Substitutions in an antibody Fv modelled against a DUF4926 domain-containing protein

The target is a DUF4926 domain-containing protein from Cyanophyceae.

Target sequence: MKTPQLLDTIAIVKPISIDRLSLMESEYEFNGTLPVGLVGTIVNIHEHNREIDYLVEFADSDGCEFAIAYLQASEFITLQYELTAA

Starting Fv, with the heavy chain (HC) and light chain (LC) each numbered sequentially: VH: QVQLVQSGAEVKKPGASVKVSCKASGYTFTKFAINWMRQAPGQGLEWMGWIIVLVGYTTYADKFQGRVTFTLDTSISTAYMELSRLRSDDTAVYYCARVAGDFSDELGYWGQGTLVTVSS VL: DVVMTQSPLSLPVTLGQPASISCRSSQSLQESPTVNFLHWYLQKPGQSPQLLIYLASNRASGVPDRFSGSGSGTDFTLKISRVEAEDVGVYYCMQNPEVTYTFGQGTKLEIK

In silico complex, binder last:
């Protein structure tokens, strides 16, 4: 398993609650969680005191970018060349 | 409209394997994980694991680790659950399910269930 | 592991009367002041489970307003203000604050 890098595409492997998100648009009335398998992109990496946080930008099912959150590596998997899209 | 349609009932002997299919329609198959549950007769629901369809990443509940395998055929929008080395206590209705939507972790769409009977 | 405990396990109710089902978790399901990872399902006889309440208190689409959910942390309640014949079935609570889903044992609601 590779170390996650900038601009890697990732999928979350646990639900991410609304409280951990910064929403891109104030009109989003968001009451829920991001589901497992939702795809995002690493847009920044921050290391502080032996901990690495990944800033991930998410798009909705229509491909519109709507939220960012800091994640730890345990909360996602990196997507390499093994996309199953039709 | 989202639908999950499962394969028909199966009768198996102890020691055999069973493979249940779950065909998805009404959405982009790769956008959501598929979850698998089972329900023994007169018993409650038991989560078996999930597969992240986009990449084929699987998570299995500890109880089923080593006996269950989730696979996909994305060309026909179908997920599969295979359970090996069947025992009589594997007799159950098996369900596939998907979360309700983009902002949901609750399971909103369920297949109709597949009865698997394991008897000598 | 999170253990989900429902009570009662059997709930005979007279038509038109209220019903109440309790769900308790071994660990807090509260992610934030407004988010609890607790959902309620109804499984009618011979059918797949159907979602009733998500995130403790939100009714799913098409669910009548006689159903309501409440609670936070470790203690949650599903209420039916007036039971109808179509409400017969087994009610399950479910949690997902971890990677795994866990269901309660179920509460069988019957008309007596």
């Amino acid at each position: 398993m590779k170390t996650p890098q900038l601009l890697d595409t990732i999928a979350i492997v646990k639900p991410i609650s609304i409280d951990r998100l910064s929403l891109m648009e104030s009109e989003y009335e968001f009451n829920g969680t991001l589901p497992v398998g939702l795809v995002g992109t690493i847009v920044n990496i921050h290391e502080h005191n032996r901990e690495i946080d990944y800033l991930v930008e998410f798009a909705d099912s229509d491909g519109c970018e709507f939220a960012i959150a800091y994640l730890q590596a345990s909360e996602f998997i990196t997507l390499q060349y093994e996309l199953t899209a039709a | 409209q989202v639908q999950l349609v499962q394969s028909g009932a199966e009768v198996k002997k102890p020691g055999a394997s069973v493979k249940v299919s779950c065909k998805a329609s009404g959405y982009t198959f790769t956008k959501f994980a598929i979850n698998w549950m089972r329900q023994a007769p007169g018993q409650g629901l038991e989560w078996m694991g999930w597969i992240i369809v986009l990449v084929g990443y699987t998570t299995y509940a500890d109880k089923f680790q080593g006996r269950v395998t989730f696979t996909l055929d994305t060309s026909i929008s179908t997920a599969y659950m295979e359970l090996s080395r069947l025992r009589s206590d594997d007799t159950a209705v098996y369900y596939c399910a998907r979360v309700a939507g983009d902002f949901s972790d609750e399971l909103g769409y369920w297949g109709q269930g597949t009865l698997v009977t394991v008897s000598s | 592991d999170v253990v989900m405990t429902q009570s009662p396990l059997s709930l005979p109710v007279t038509l038109g009367q209220p019903a109440s089902i309790s769900c308790r978790s071994s660990q807090s399901l509260q992610e934030s002041p407004t988010v609890n990872f607790l959902h309620w399902y109804l499984q009618k006889p011979g059918q797949s489970p159907q979602l009733l309440i998500y995130l403790a208190s939100n009714r799913a689409s098409g669910v009548p307003d006689r159903f309501s959910g409440s609670g936070s942390g470790t203690d949650f309640t599903l209420k039916i203000s007036r039971v109808e014949a179509e409400d017969v079935g087994v009610y399950y609570c479910m949690q997902n604050p971890e990677v795994t889903y866990t269901f309660g044992q179920g509460t069988k609601l019957e008309i007596k």

All structures and effects described here come from computational prediction of the complex, and none is measured.

In step 1, HC T30D/G101Y with LC S32R gives a poorer predicted binder than the starting sequence. LC S32 originally hydrogen-bonds to target D19, HC G101 grazes target P35, and HC T30 has no stable contact. The variant cannot be placed reliably, so its contacts offer no explanation.

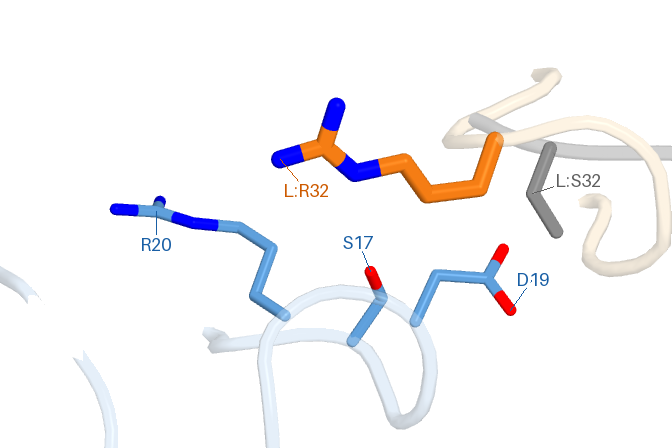
LC S32R, overlaid on the parent pose near target S17, D19 and R20, with the old side chain gray, the new one orange and target residues blue. Only one of the repeated predictions is pictured each time, with dashes for its possible hydrogen bonds; the description keeps to bonds found in a majority of the models.

Step 2 makes LC S32G alone, and the modelled interface improves. This CDR-L1 position gives up its hydrogen bond to target D19, but neighbouring LC E31 gains a salt bridge to target K14 and hydrogen bonds to target S17. Glycine may let the loop settle in a way that positions LC E31 better. The variant becomes the parent sequence.

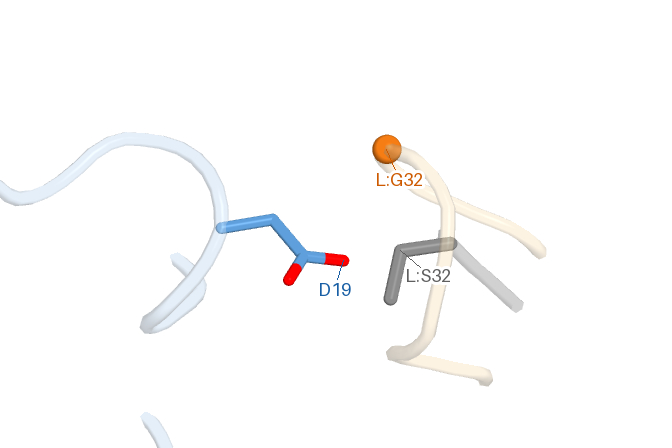
LC S32G beside target D19.

The step 3 variant, HC K31Y/W50Y with LC T34Y/N58L, is predicted to bind more weakly. HC Y31 adds contacts around target A59 to S61, and HC Y50 trades packing on target V13 for a hydrogen bond to its backbone. However, LC Y34 loses the hydrogen bonds to target D19, and LC E31 its polar contacts with target S17 and R20. HC D102 also nears the like-charged target D60. These costs may together outweigh the gains.

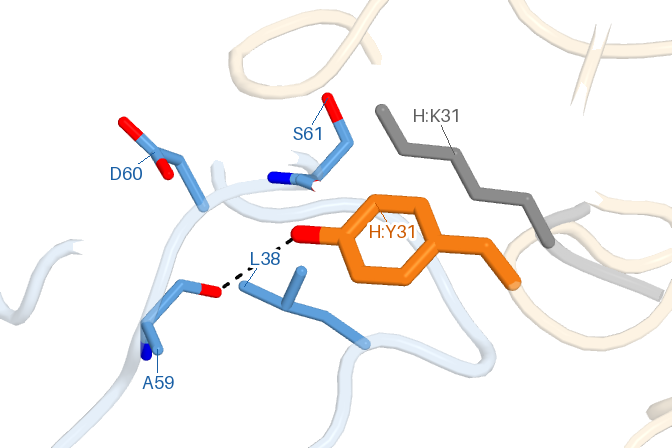
HC K31Y with target L38, A59, D60 and S61.

Step 4 combines HC Y57F with LC T34S/E98G/V99T and yields a better predicted binder. LC T99 in CDR-L3 packs more closely against target V13, while HC F57 still rests on target V13 and I77 and LC S34 keeps the hydrogen bonds to target D19. LC position 98 remains peripheral. No substitution can be credited individually, and all four pass into the parent sequence.

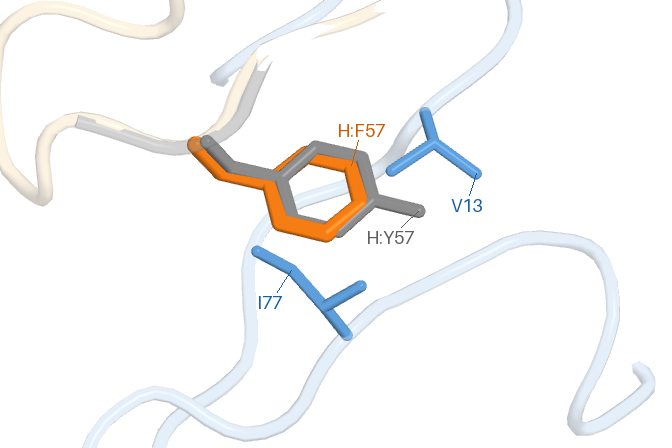
HC Y57F against target V13 and I77.

With HC A33M and LC E31L/P33R in step 5, the modelled interface deteriorates sharply. In the parent, LC E31 forms salt bridges with target K14 and R20, LC P33 lies against target D19, and HC A33 brushes target V36. Leucine cannot form those salt bridges, which is a plausible cause, although no dependable pose emerges to support it.

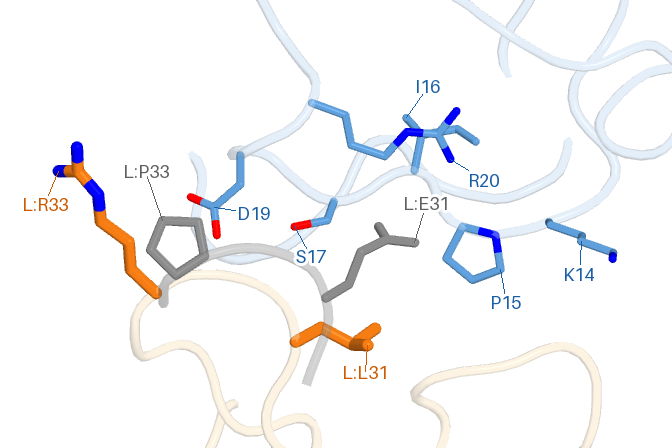
LC E31L/P33R near target K14, S17, D19 and R20.

Step 6, HC L54I/F57L with LC S34W/N96P, produces a much poorer predicted binder. HC I54 reaches target G37 and L79, but HC L57 loses target I77 and LC W34 no longer holds target D19. The pose shifts, and HC W50 leaves target V13. The damage appears to be spread over both chains.

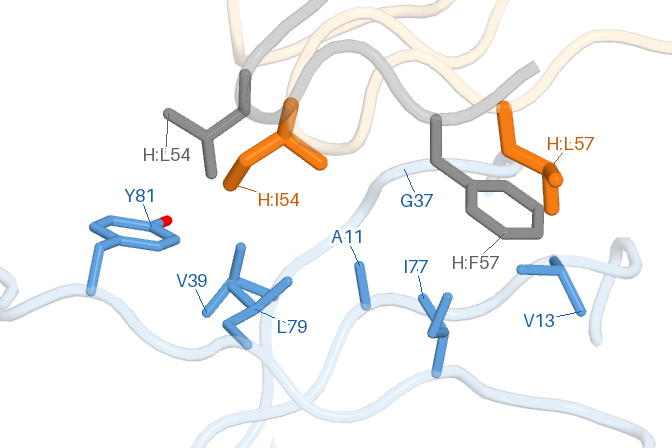
HC L54I/F57L with target V13, G37, V39, I77 and L79.

In step 7, HC F103Q/D105T with LC P33N/S34K is predicted to bind far more weakly. In CDR-H3, HC Q103 gains a hydrogen bond to target Y28 but loses packing on target L34, and neither new HC residue keeps the hydrogen bonds to target T33. The LC N33 backbone bonds to target D19, whereas LC K34 disengages and LC E31 loses its salt bridge to target K14. Loosening of both loops probably contributes.

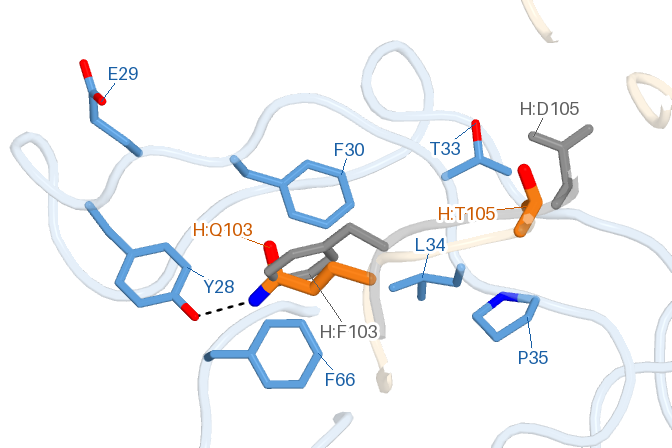
HC F103Q/D105T among target Y28, F30, T33, L34, P35 and F66.

Step 8 introduces HC F57Y/F103Y and LC S34Y/N96Q, and the modelled interface deteriorates. Both HC tyrosines preserve the contacts of the phenylalanines, and LC Q96 packs against target P15. LC Y34 keeps the backbone hydrogen bond to target D19 but lacks the one from the serine side chain. These modest differences do not clearly explain the result.

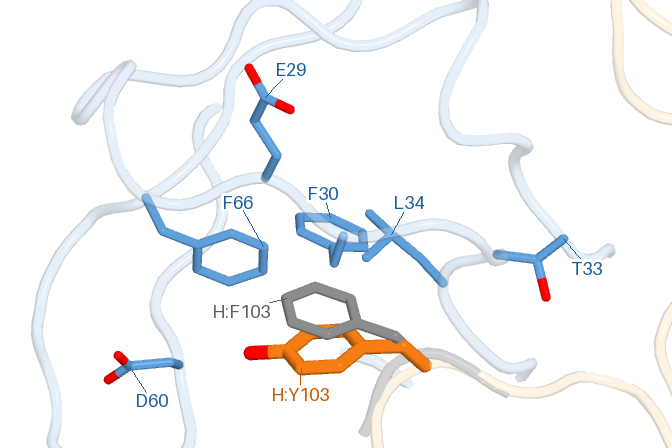
HC F103Y with target F30, T33, L34 and F66.

Step 9, HC F57Y/D105S with LC T99V, is predicted to bind more tightly. HC S105 retains the hydrogen bonds to target T33 and the packing on target P15. HC Y57 and LC V99 restore the starting residues and contact target I77 and V13, respectively. Serine may offer the same bonding without the cost of partly burying a charge, though its effect is not isolated. This variant is the new parent sequence.

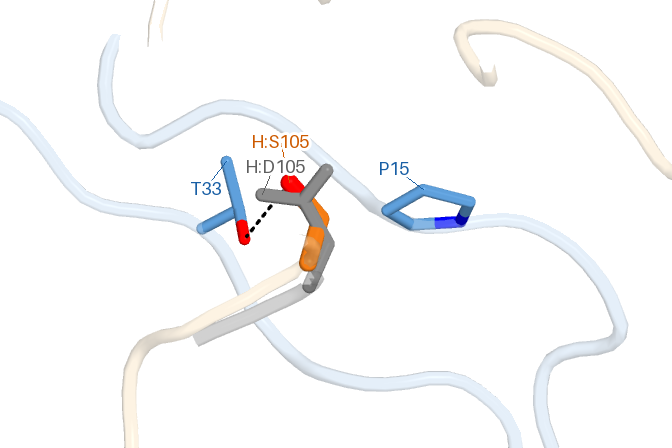
HC D105S beside target P15 and T33.

HC I52W/V53H/V55H, in step 10, is a far poorer predicted binder. In the parent CDR-H2, HC I52 sits against target V36 and G37 and HC V55 against target L79, while HC V53 has no persistent contact. Larger or more polar rings may fit this nonpolar patch badly, but the variant's placement is too uncertain to tell.

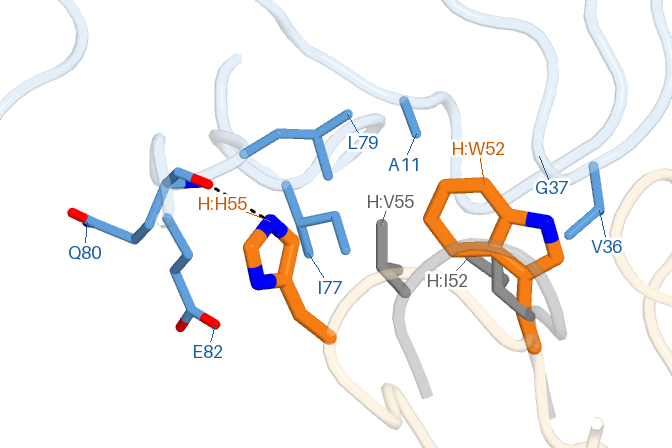
HC I52W/V55H near target V36, G37 and L79.

Step 11 makes HC W50I/I52N with LC N96M, and the modelled interface deteriorates severely. HC W50 and I52 normally cover target V13, V36 and G37, whereas LC N96 only skims target P15. No reliable pose is obtained. Removing the indole and adding a polar amide would be expected to erode this hydrophobic packing.

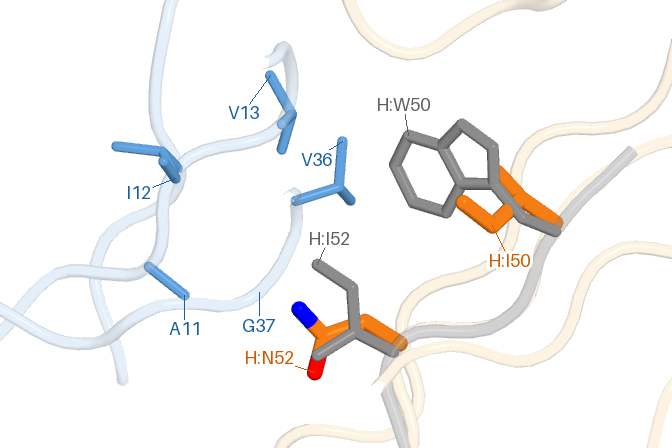
HC W50I/I52N, overlaid on the parent pose near target V13, V36 and G37.

In step 12, HC S104P with LC N58K/G98E is predicted to bind much more weakly. The main-chain hydrogen bond between HC S104 and target T33 disappears. Both LC positions make only glancing contact before and after, position 58 with target N31 and position 98 with target K14 and P15, so the proline is the likeliest cause.

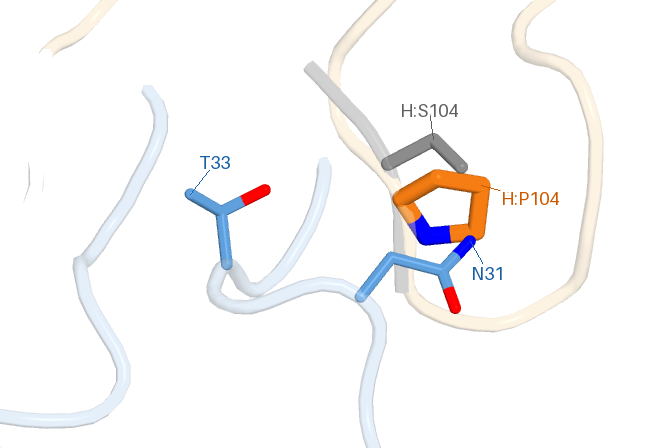
HC S104P with target N31 and T33.

Step 13 pairs HC F103R with LC P33L/N58G and gives a poorer predicted binder. HC F103 nestles among target Y28, F30, L34 and F66. Arginine keeps only target F30 and F66 and loses the backbone bond to target T33, suggesting that a flexible, charged chain fills this site less well. LC L33 exchanges packing on target D19 for a backbone hydrogen bond, and LC G58 loses a marginal contact.

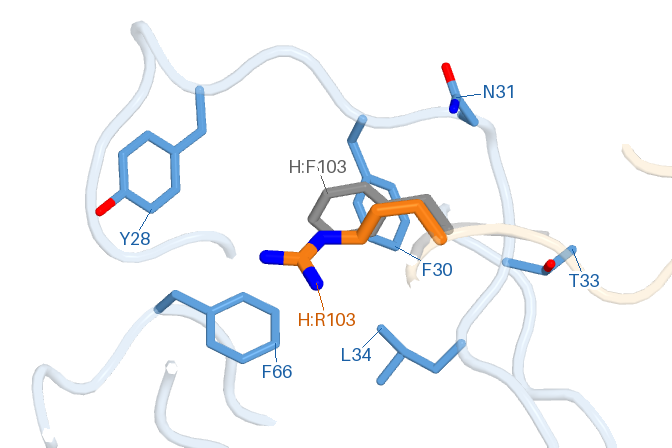
HC F103R among target Y28, F30, T33, L34 and F66.

On substitution of HC V53T/V55I/S104T and LC F37I in step 14, the modelled interface deteriorates. HC I55 still meets target L79, and HC T104 keeps the backbone pairing with target T33. LC I37 retains target P15 and T33 but no longer reaches target S17, and LC P97 loses its backbone bond to target K14. The smaller LC side chain may support its surroundings less well, although the HC substitutions could also contribute.

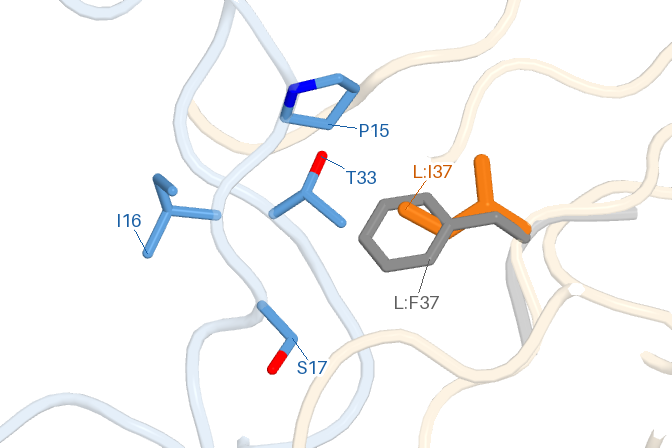
LC F37I with target P15, I16, S17 and T33.

Step 15 makes LC S34R alone, and predicted binding is essentially unchanged. Arginine keeps the backbone hydrogen bond to target D19 and replaces the serine side-chain bond with packing and a salt bridge. The exchange appears roughly even, indicating that a long side chain can fit here. The parent sequence is retained.

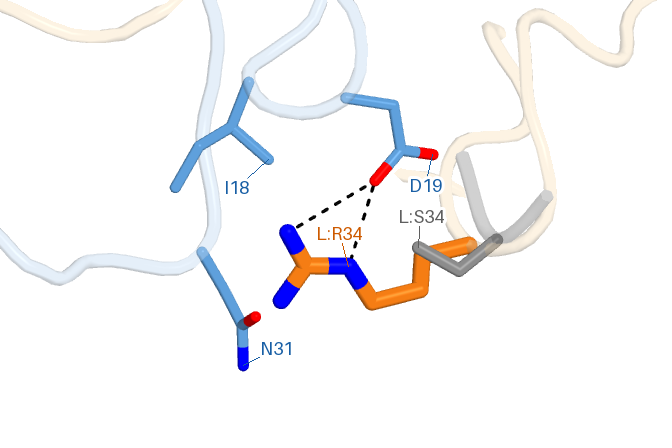
LC S34R near target I18, D19 and N31.

In step 16, HC S104P on its own is a much poorer predicted binder. The backbone hydrogen bond to target T33 is again lost, leaving only slight contact. Proline lacks an amide hydrogen and restricts the main chain, and either property could disrupt the pairing. This substitution is therefore sufficient to account for a loss like that in step 12.

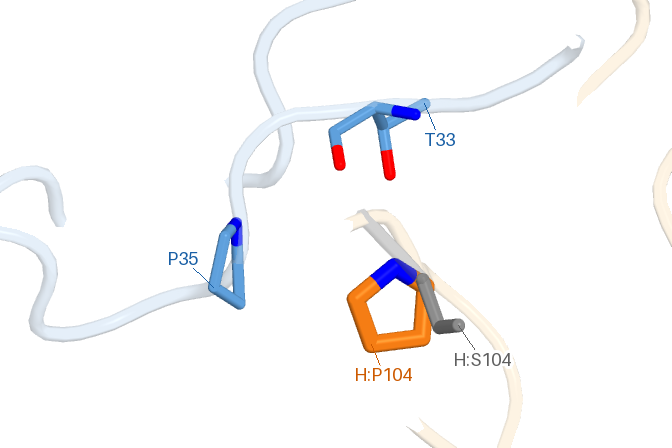
HC S104P beside target T33 and P35.

The step 17 variant, HC L54F/G56A/F103G, is predicted to bind far more weakly. HC F54 gains packing on target V39 and L79, and HC A56 stays out of steady contact. HC G103 preserves the backbone bond to target T33 but loses all packing on target Y28, F30, L34 and F66. The aromatic ring thus seems to matter in addition to the main chain.

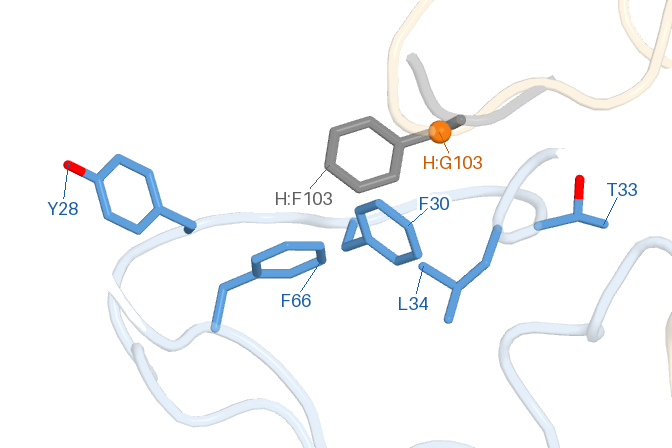
HC F103G with target Y28, F30, T33, L34 and F66.

The highest-ranked variant is the parent sequence from step 9, a far better predicted binder than the starting Fv, with a confidently modelled interface. It differs from the start by HC D105S and LC S32G/T34S/E98G.

Final sequence: VH: QVQLVQSGAEVKKPGASVKVSCKASGYTFTKFAINWMRQAPGQGLEWMGWIIVLVGYTTYADKFQGRVTFTLDTSISTAYMELSRLRSDDTAVYYCARVAGDFSSELGYWGQGTLVTVSS VL: DVVMTQSPLSLPVTLGQPASISCRSSQSLQEGPSVNFLHWYLQKPGQSPQLLIYLASNRASGVPDRFSGSGSGTDFTLKISRVEAEDVGVYYCMQNPGVTYTFGQGTKLEIK

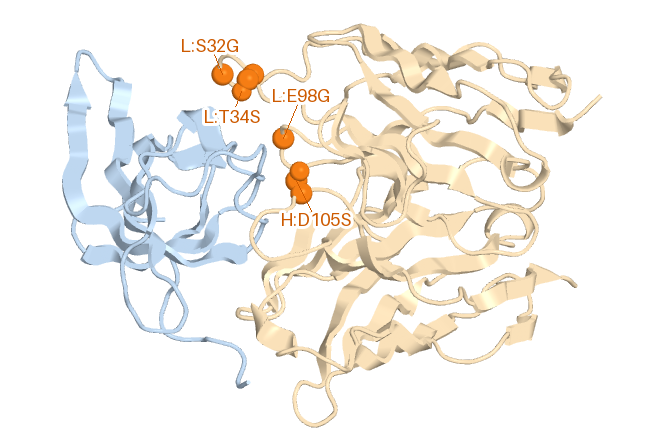
The whole final complex, with the target pale blue, the Fv pale orange and side chains that differ from the start as orange spheres.

Overall, the predictions favor a CDR-H3 that pairs its backbone with target T33 and places a phenylalanine, HC F103, among target Y28, F30, L34 and F66. Every replacement of that residue fares worse, though always alongside other substitutions. Proline at HC 104 is the clearest thing to avoid, while a small, neutral hydrogen-bonding residue appears to suit HC 105. In CDR-H2, the models favor HC W50, aliphatic residues at HC 52 and 55, and an aromatic at HC 57 to cover target V13, V36, G37, I77 and L79. Combinations that markedly alter size or polarity there fare badly.

On the LC, the predictions favor glutamate at position 31 to engage target K14, S17 and R20, glycine at 32, and phenylalanine at 37 over target P15, S17 and T33. Only the glycine's benefit is isolated. LC position 34 is best served by a residue that engages target D19 through both backbone and side chain, as serine and arginine do, whereas variants carrying tyrosine, tryptophan or lysine there, among other substitutions, are predicted to bind more weakly.